The target is a corrinoid adenosyltransferase from Chloroflexota.

Target sequence: MLKIYTRTGDNGDTHLLFGEKVSKDNIRCEVYGLLDTVNSYLGMARAVINDKYITSIILDIQNDIFVISTEISVSNKNHHKLNPAKWGLDLINKDSILKIESLIDSFDKKINLKPKFVFPGSNIKSSSIDISRTQLRSAERILANLNKKEKLINQNIPKYINRLSDLLFYLARSQEDEQERVYFESDKKGE

Starting minibinder sequence: SALDELKDLLKEIIEKLIKKAKDMKDDQKILKKLLKKLKKTDDFDDFAGIFFKAFKVRRKVVPDEDAAEFFSLQKLIIAAPQ

All structures here are computed, so every effect on binding is a prediction rather than a measurement.

## Mutant 1: F71W and L76E

Problem: The starting design is our parent sequence. What happens when its helix 4 receives F71W and L76E?

Solution: The mutant underperforms by a wide margin in silico. Binder Phe71 lies against target Asn39, Gln62, Ile65 and Phe66, whereas the larger Trp71 keeps only Gln62 and Phe66. Binder Glu76 trades leucine's contact with target Ile4 for packing against Tyr5 and hydrogen bonds to Thr6. Lost hydrophobic contact may be the cost, but either edit could be responsible.

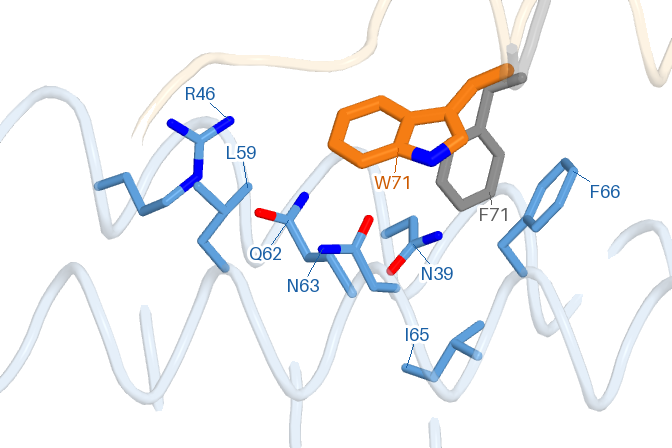
F71W near target Asn39, Gln62, Ile65 and Phe66, with the old side chain gray, the new one orange and target residues blue. Here and below, any dashes link polar atoms that lie close in one sampled model; the discussion ignores those that don't recur across predictions.

## Mutant 2: F71W and Q74L

Problem: What if F71W is paired instead with Q74L, a turn along helix 4?

Solution: This pair outperforms the parent sequence in silico, and both edits are carried forward. Binder Trp71 now spreads across target Tyr32, Asp36, Asn39, Ile65, Phe66 and Ser69. Binder Leu74 gives up glutamine's hydrogen bonds to target Thr70 and the Phe66 backbone, and rests against Tyr32 and Phe66. A nonpolar side chain plausibly suits these rings and may help the tryptophan settle, though the edits share the credit.

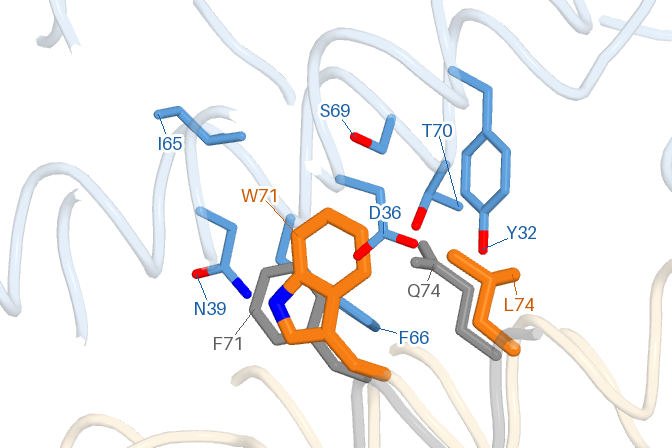
F71W and Q74L among target Tyr32, Asp36, Phe66, Ser69 and Thr70.

## Mutant 3: F55L and K75W

Problem: How does the binder fare with F55L in helix 3 and K75W in helix 4?

Solution: It is expected to be a much weaker binder. In the parent sequence, Phe55 touches target Asn63, Phe66 and Val67, and Lys75 forms a salt bridge with target Asp36. The mutant cannot be placed reliably, so its contacts are unknown. Losing the ring, the charge or both could be to blame.

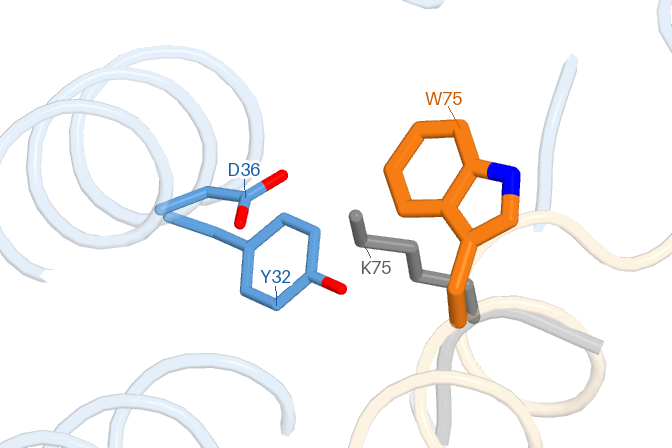
K75W, overlaid on the parent sequence's pose, beside target Tyr32 and Asp36.

## Mutant 4: L9K and F55K

Problem: What do two lysines do, L9K in helix 1 and F55K in helix 3?

Solution: The mutant performs about the same in silico, and neither edit is kept. Binder Lys9 retains leucine's contact with target Leu2 and adds a hydrogen bond to the Lys3 backbone. Binder Lys55 loses target Val67 but still lies against Phe66 and hydrogen bonds to Asn63. Its long chain and polar tip may substitute for the ring, unless L9K is masking a loss.

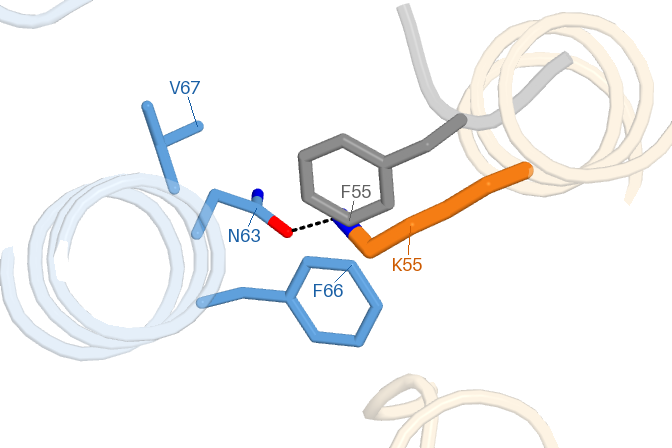
F55K beside target Asn63, Phe66 and Val67.

## Mutant 5: E5R and R58K

Problem: E5R reverses a charge in helix 1, while R58K conserves one in helix 3. What is the net effect?

Solution: The mutant underperforms badly in silico. Binder Arg5, unlike the glutamate, engages the target, touching Leu2 and Lys3 and hydrogen bonding to the backbone of Lys3 and Tyr5. But binder Lys58 loses arginine's hydrogen bond to target Asn63, and binder Phe44 and Asp45 leave target Phe18. New contacts at the target's N terminus apparently cannot repay losses along binder helix 3.

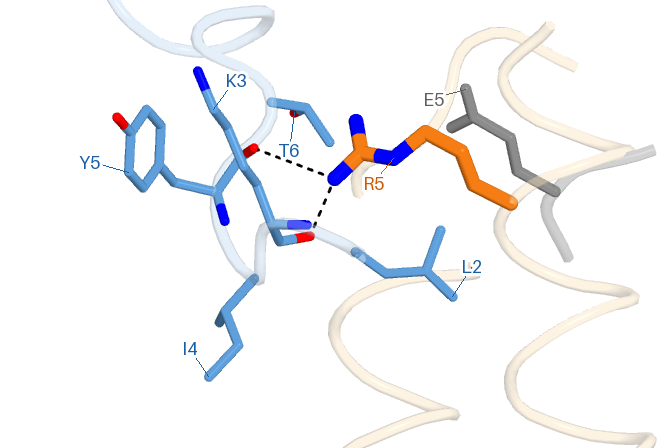
E5R alongside target Leu2 through Thr6.

## Mutant 6: P81R

Problem: Does P81R, in the binder's tail, make a difference?

Solution: Predicted binding is essentially unchanged, and the parent sequence stays. Binder Pro81 only grazes target Thr8 and His15, and Arg81 only grazes His15. With so little contact, there seems little to gain or lose.

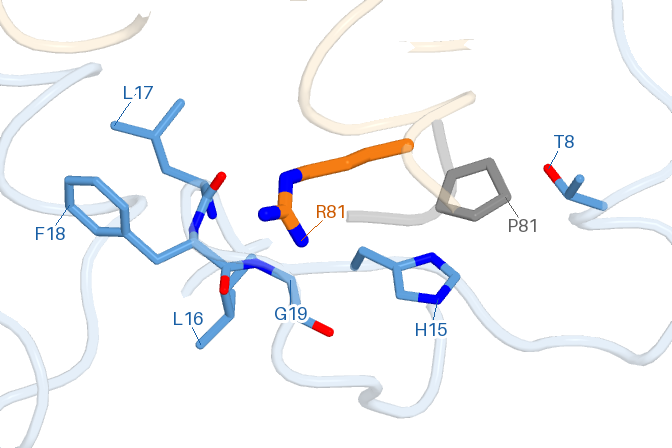
P81R near target Thr8 and His15 through Gly19.

## Mutant 7: F55M and A80L

Problem: What follows from F55M in helix 3 together with A80L in the tail?

Solution: A far weaker binder is expected. Binder Met55 keeps target Phe66 but loses Asn63 and Val67. Binder Leu80 meets target Thr6, whereas alanine brushed His15. Binder Asp45 also moves from target Phe18 and Lys81 to Asn83 and Lys86, but it does so in mutant 4 without a net penalty, which points to the lost Asn63 contact or to A80L as the likelier cause.

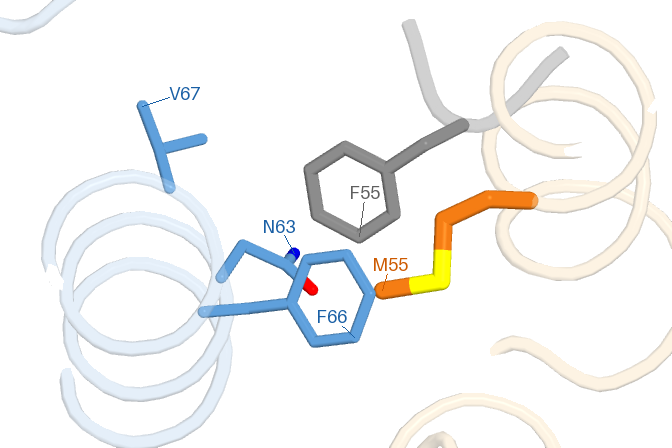
F55M beside target Asn63, Phe66 and Val67.

## Mutant 8: F44D and K75I

Problem: Suppose helix 3 gains a charge through F44D and helix 4 loses one through K75I. What then?

Solution: In silico, this mutant greatly underperforms. Binder Phe44 covers target Leu17 and Phe18, a greasy patch ill suited to a carboxylate, and Asp44 finds no lasting partner. Binder Ile75 merely skims target Asp36 and cannot form lysine's salt bridge. Either loss could account for the result.

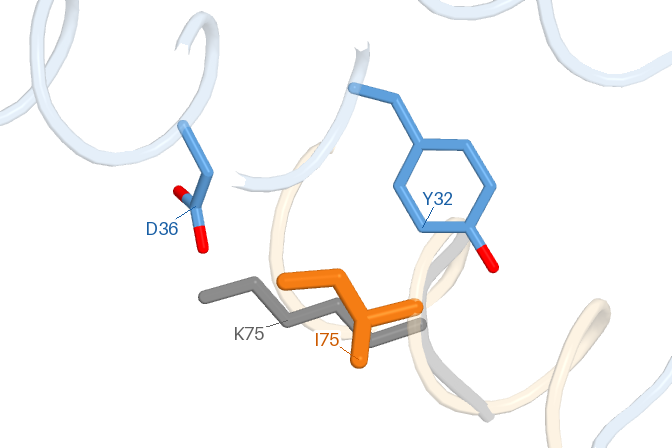
K75I beside target Tyr32 and Asp36.

## Mutant 9: E65Y

Problem: What does E65Y do in the loop between binder helices 3 and 4?

Solution: The mutant is expected to be a much weaker binder. Both glutamate and tyrosine make only glancing contact with target Leu59, so the local contacts do not explain this. Farther away, target Trp87 exchanges binder Asp46 and Ile50 for binder Ala48 and Phe52, hinting that the loop influences how helix 3 sits.

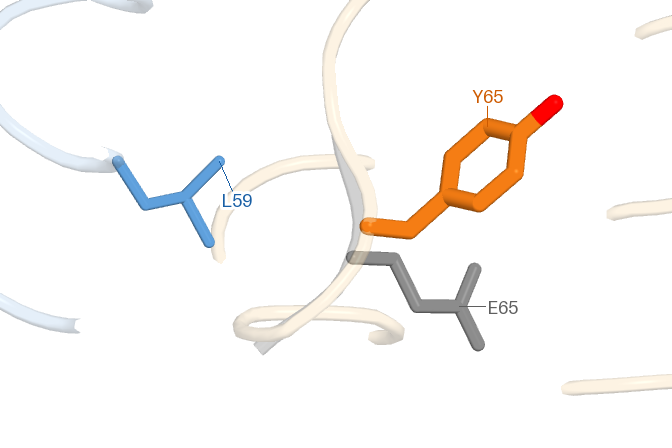
E65Y near target Leu59.

## Mutant 10: E65F and I78Q

Problem: How about E65F in that loop, combined with I78Q in helix 4?

Solution: The pair underperforms severely in silico. In the parent sequence, Ile78 leans on target Tyr32 and shares a backbone hydrogen bond with target His15, while Glu65 hardly reaches the target. No dependable bound arrangement emerges for the mutant. A ring at binder position 65 is suspect after mutant 9, though polar glutamine may also be a poor replacement for isoleucine.

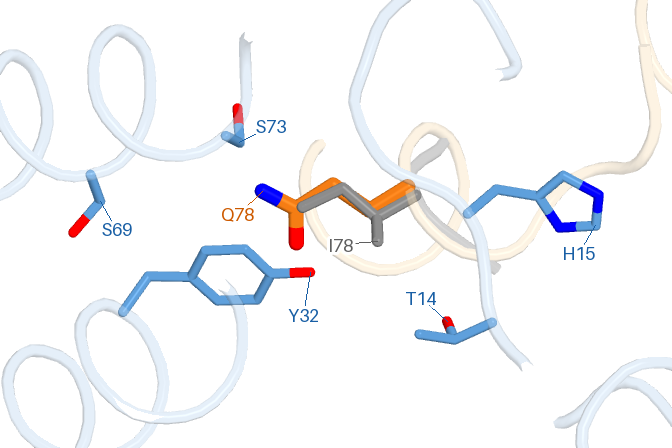
I78Q among target His15, Tyr32, Ser69 and Ser73.

## Mutant 11: R58L

Problem: What is the effect of R58L alone, in helix 3?

Solution: Expect a far weaker binder. Leucine cannot make the hydrogen bond that binder Arg58 donates to target Asn63, and the mutant's position on the target is uncertain. Since lysine also misses that bond in mutant 5, arginine's reach and hydrogen bonding probably matter more than charge alone.

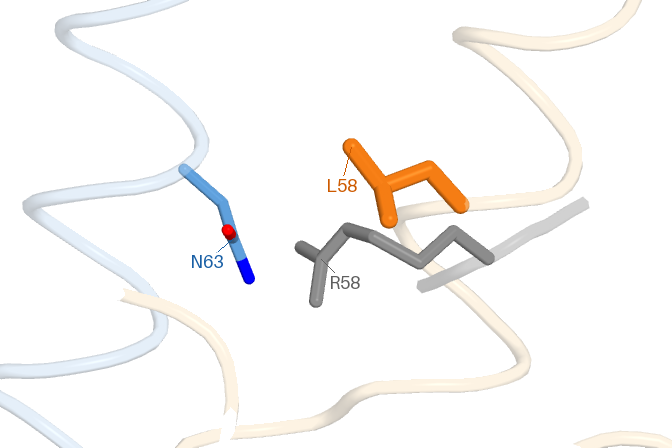
R58L, overlaid on the parent sequence's pose, beside target Asn63.

## Mutant 12: I77V

Problem: I77V removes a single carbon from helix 4. Does it matter?

Solution: The mutant outperforms in silico, and I77V joins F71W and Q74L in the parent sequence. Isoleucine and valine both sit at the fringe of target Leu17, and binder Asp45 loses its salt bridge to target Lys81. The contacts leave this gain unexplained.

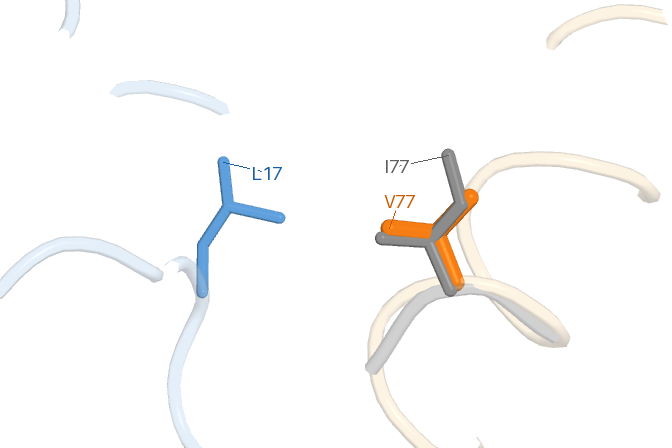
I77V near target Leu17.

## Mutant 13: W71F and L74Q

Problem: With binder Val77 in place, what happens if W71F and L74Q restore two original residues?

Solution: The reversion underperforms heavily in silico. Binder Phe71 picks up target Gln62 but gives up tryptophan's contacts with Asp36 and Ser69. Binder Gln74 touches target Phe66, as leucine does, and recovers its hydrogen bonds to that residue's backbone and to Thr70. As in mutant 2, broad packing seems worth more here than those bonds, perhaps because glutamine must shed water to make them.

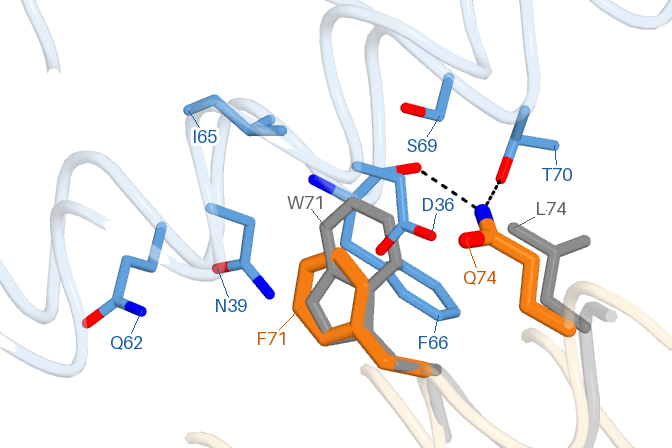
W71F and L74Q among target Asp36, Gln62, Phe66, Ser69 and Thr70.

## Mutant 14: F55N

Problem: How does helix 3 respond to F55N on its own?

Solution: The result is expected to be a much weaker binder. Binder Asn55 still meets target Phe66 but no longer Asn63 or Val67. Phenylalanine and lysine both engage target Asn63, whereas methionine and asparagine do not, so spanning from Phe66 to Asn63 may be this position's job.

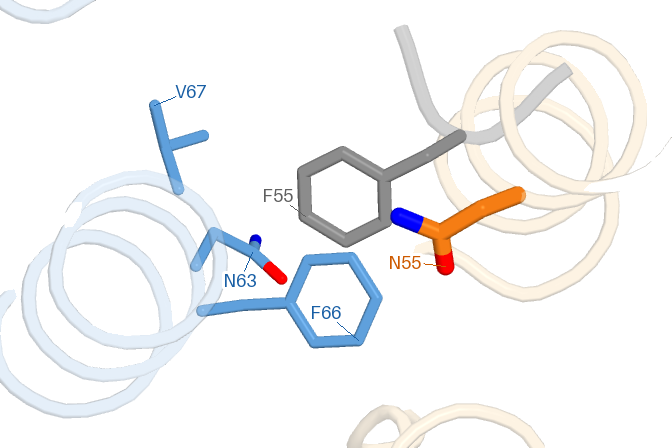
F55N beside target Asn63, Phe66 and Val67.

## Mutant 15: D66A and E69Y

Problem: What comes of replacing two acidic residues, with D66A in the loop and E69Y in helix 4?

Solution: The mutant underperforms the parent sequence by a large margin in silico. Binder Asp66 forms a salt bridge with target Arg46, while Ala66 only brushes Arg46 and Leu59. Neither residue at binder position 69 holds a steady target contact. The broken charge pair is the visible suspect, but this mutant cannot separate the edits.

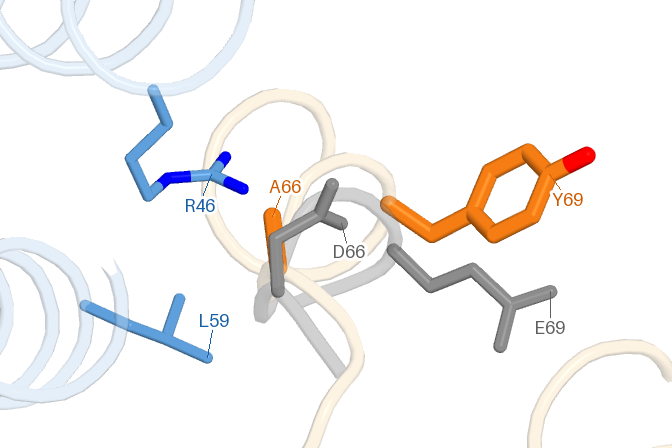
D66A and E69Y with target Arg46 and Leu59.

## Mutant 16: A67Q

Problem: A67Q puts a longer, polar side chain in the same loop. What would you predict?

Solution: It is expected to be a far weaker binder. Binder Ala67 lightly touches target Asn63, and the mutant yields no trustworthy pose for comparison. There may be too little room for glutamine, though no contact confirms that.

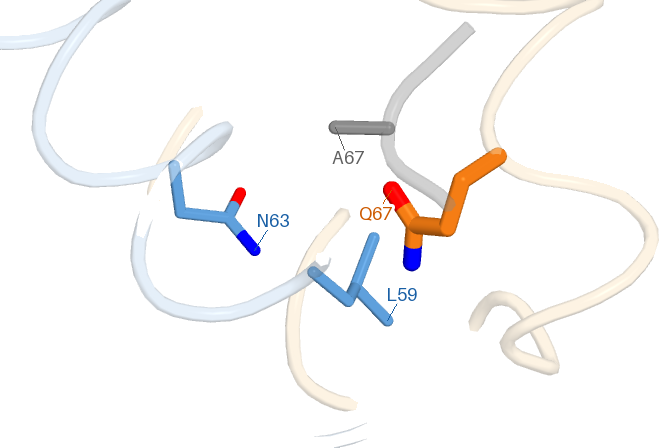
A67Q near target Leu59 and Asn63.

## Mutant 17: D66A

Problem: What does D66A do when binder Glu69 is left alone?

Solution: It underperforms in silico, though less severely than mutant 15. Alanine again forfeits the salt bridge and barely reaches target Arg46 and Leu59. Binder Arg58 also loses its bond to target Asn63, and binder Trp71 its contact with target Asp36. The charge pair may therefore steady nearby interactions, and E69Y probably adds a cost of its own in mutant 15.

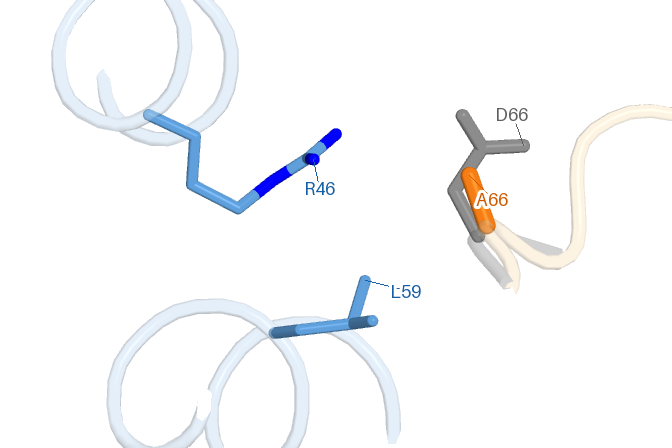
D66A with target Arg46 and Leu59.

## Mutant 18: L9K and A48L

Problem: What happens when L9K in helix 1 accompanies A48L in helix 3?

Solution: The mutant is expected to be a stronger binder, and both edits are kept. Binder Lys9 touches target Leu2, as leucine does. Binder Ala48 reaches only target Phe18, but Leu48 bridges Phe18 and Trp87. Binder Asp45 leaves target Phe18 and Lys81 for a salt bridge with Lys86 and hydrogen bonds with Trp87. Filling the space between two aromatic residues is a plausible explanation, although A48L is never tested alone.

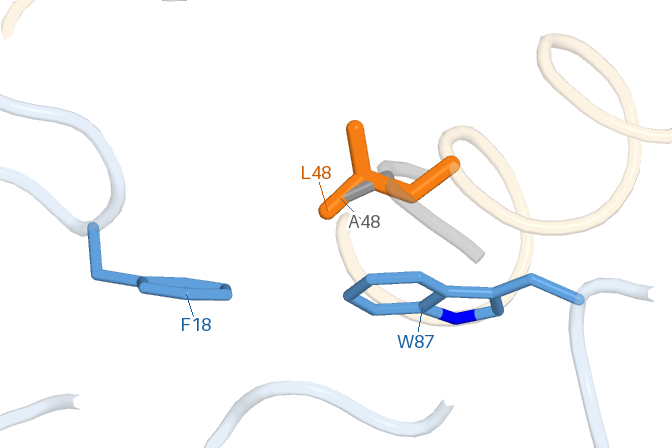
A48L beside target Phe18 and Trp87.

## What the predictions favor

Mutant 18 is the best design overall. It carries L9K, A48L, F71W, Q74L and I77V, has a confidently predicted interface, and far outperforms the starting design in silico.

Final sequence: SALDELKDKLKEIIEKLIKKAKDMKDDQKILKKLLKKLKKTDDFDDFLGIFFKAFKVRRKVVPDEDAAEFWSLLKLVIAAPQ

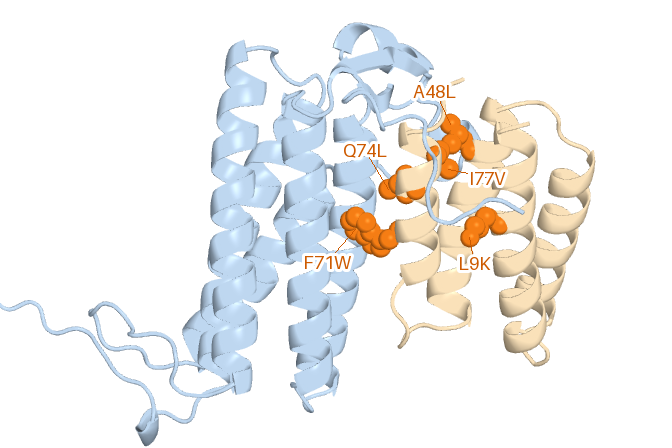
The final complex, with the target pale blue, the binder pale orange and side chains that differ from the start as orange spheres.

The predictions favor a hydrophobic face on binder helices 3 and 4 that surrounds target Phe66 with Phe51, Phe52, Phe55, Phe70, Trp71 and Leu74. Binder Trp71 and Leu74 are favored as a pair, and position 55 seems to need a side chain that also reaches target Asn63. A second nonpolar patch, target Leu17, Phe18 and Trp87, takes binder Phe44 and Leu48, the latter supported only alongside Lys9. Valine is preferred to isoleucine at binder position 77, for no evident reason.

Around these patches, the models favor matched polar partners. Single edits support binder Arg58 against target Asn63 and binder Asp66 against target Arg46, while binder Lys75 against target Asp36 has support only from paired edits. The predictions argue against removing those partners, putting asparagine at binder position 55, or adding bulk to the binder's loop with an aromatic residue at 65 or glutamine at 67, even though those two loop positions scarcely touch the target.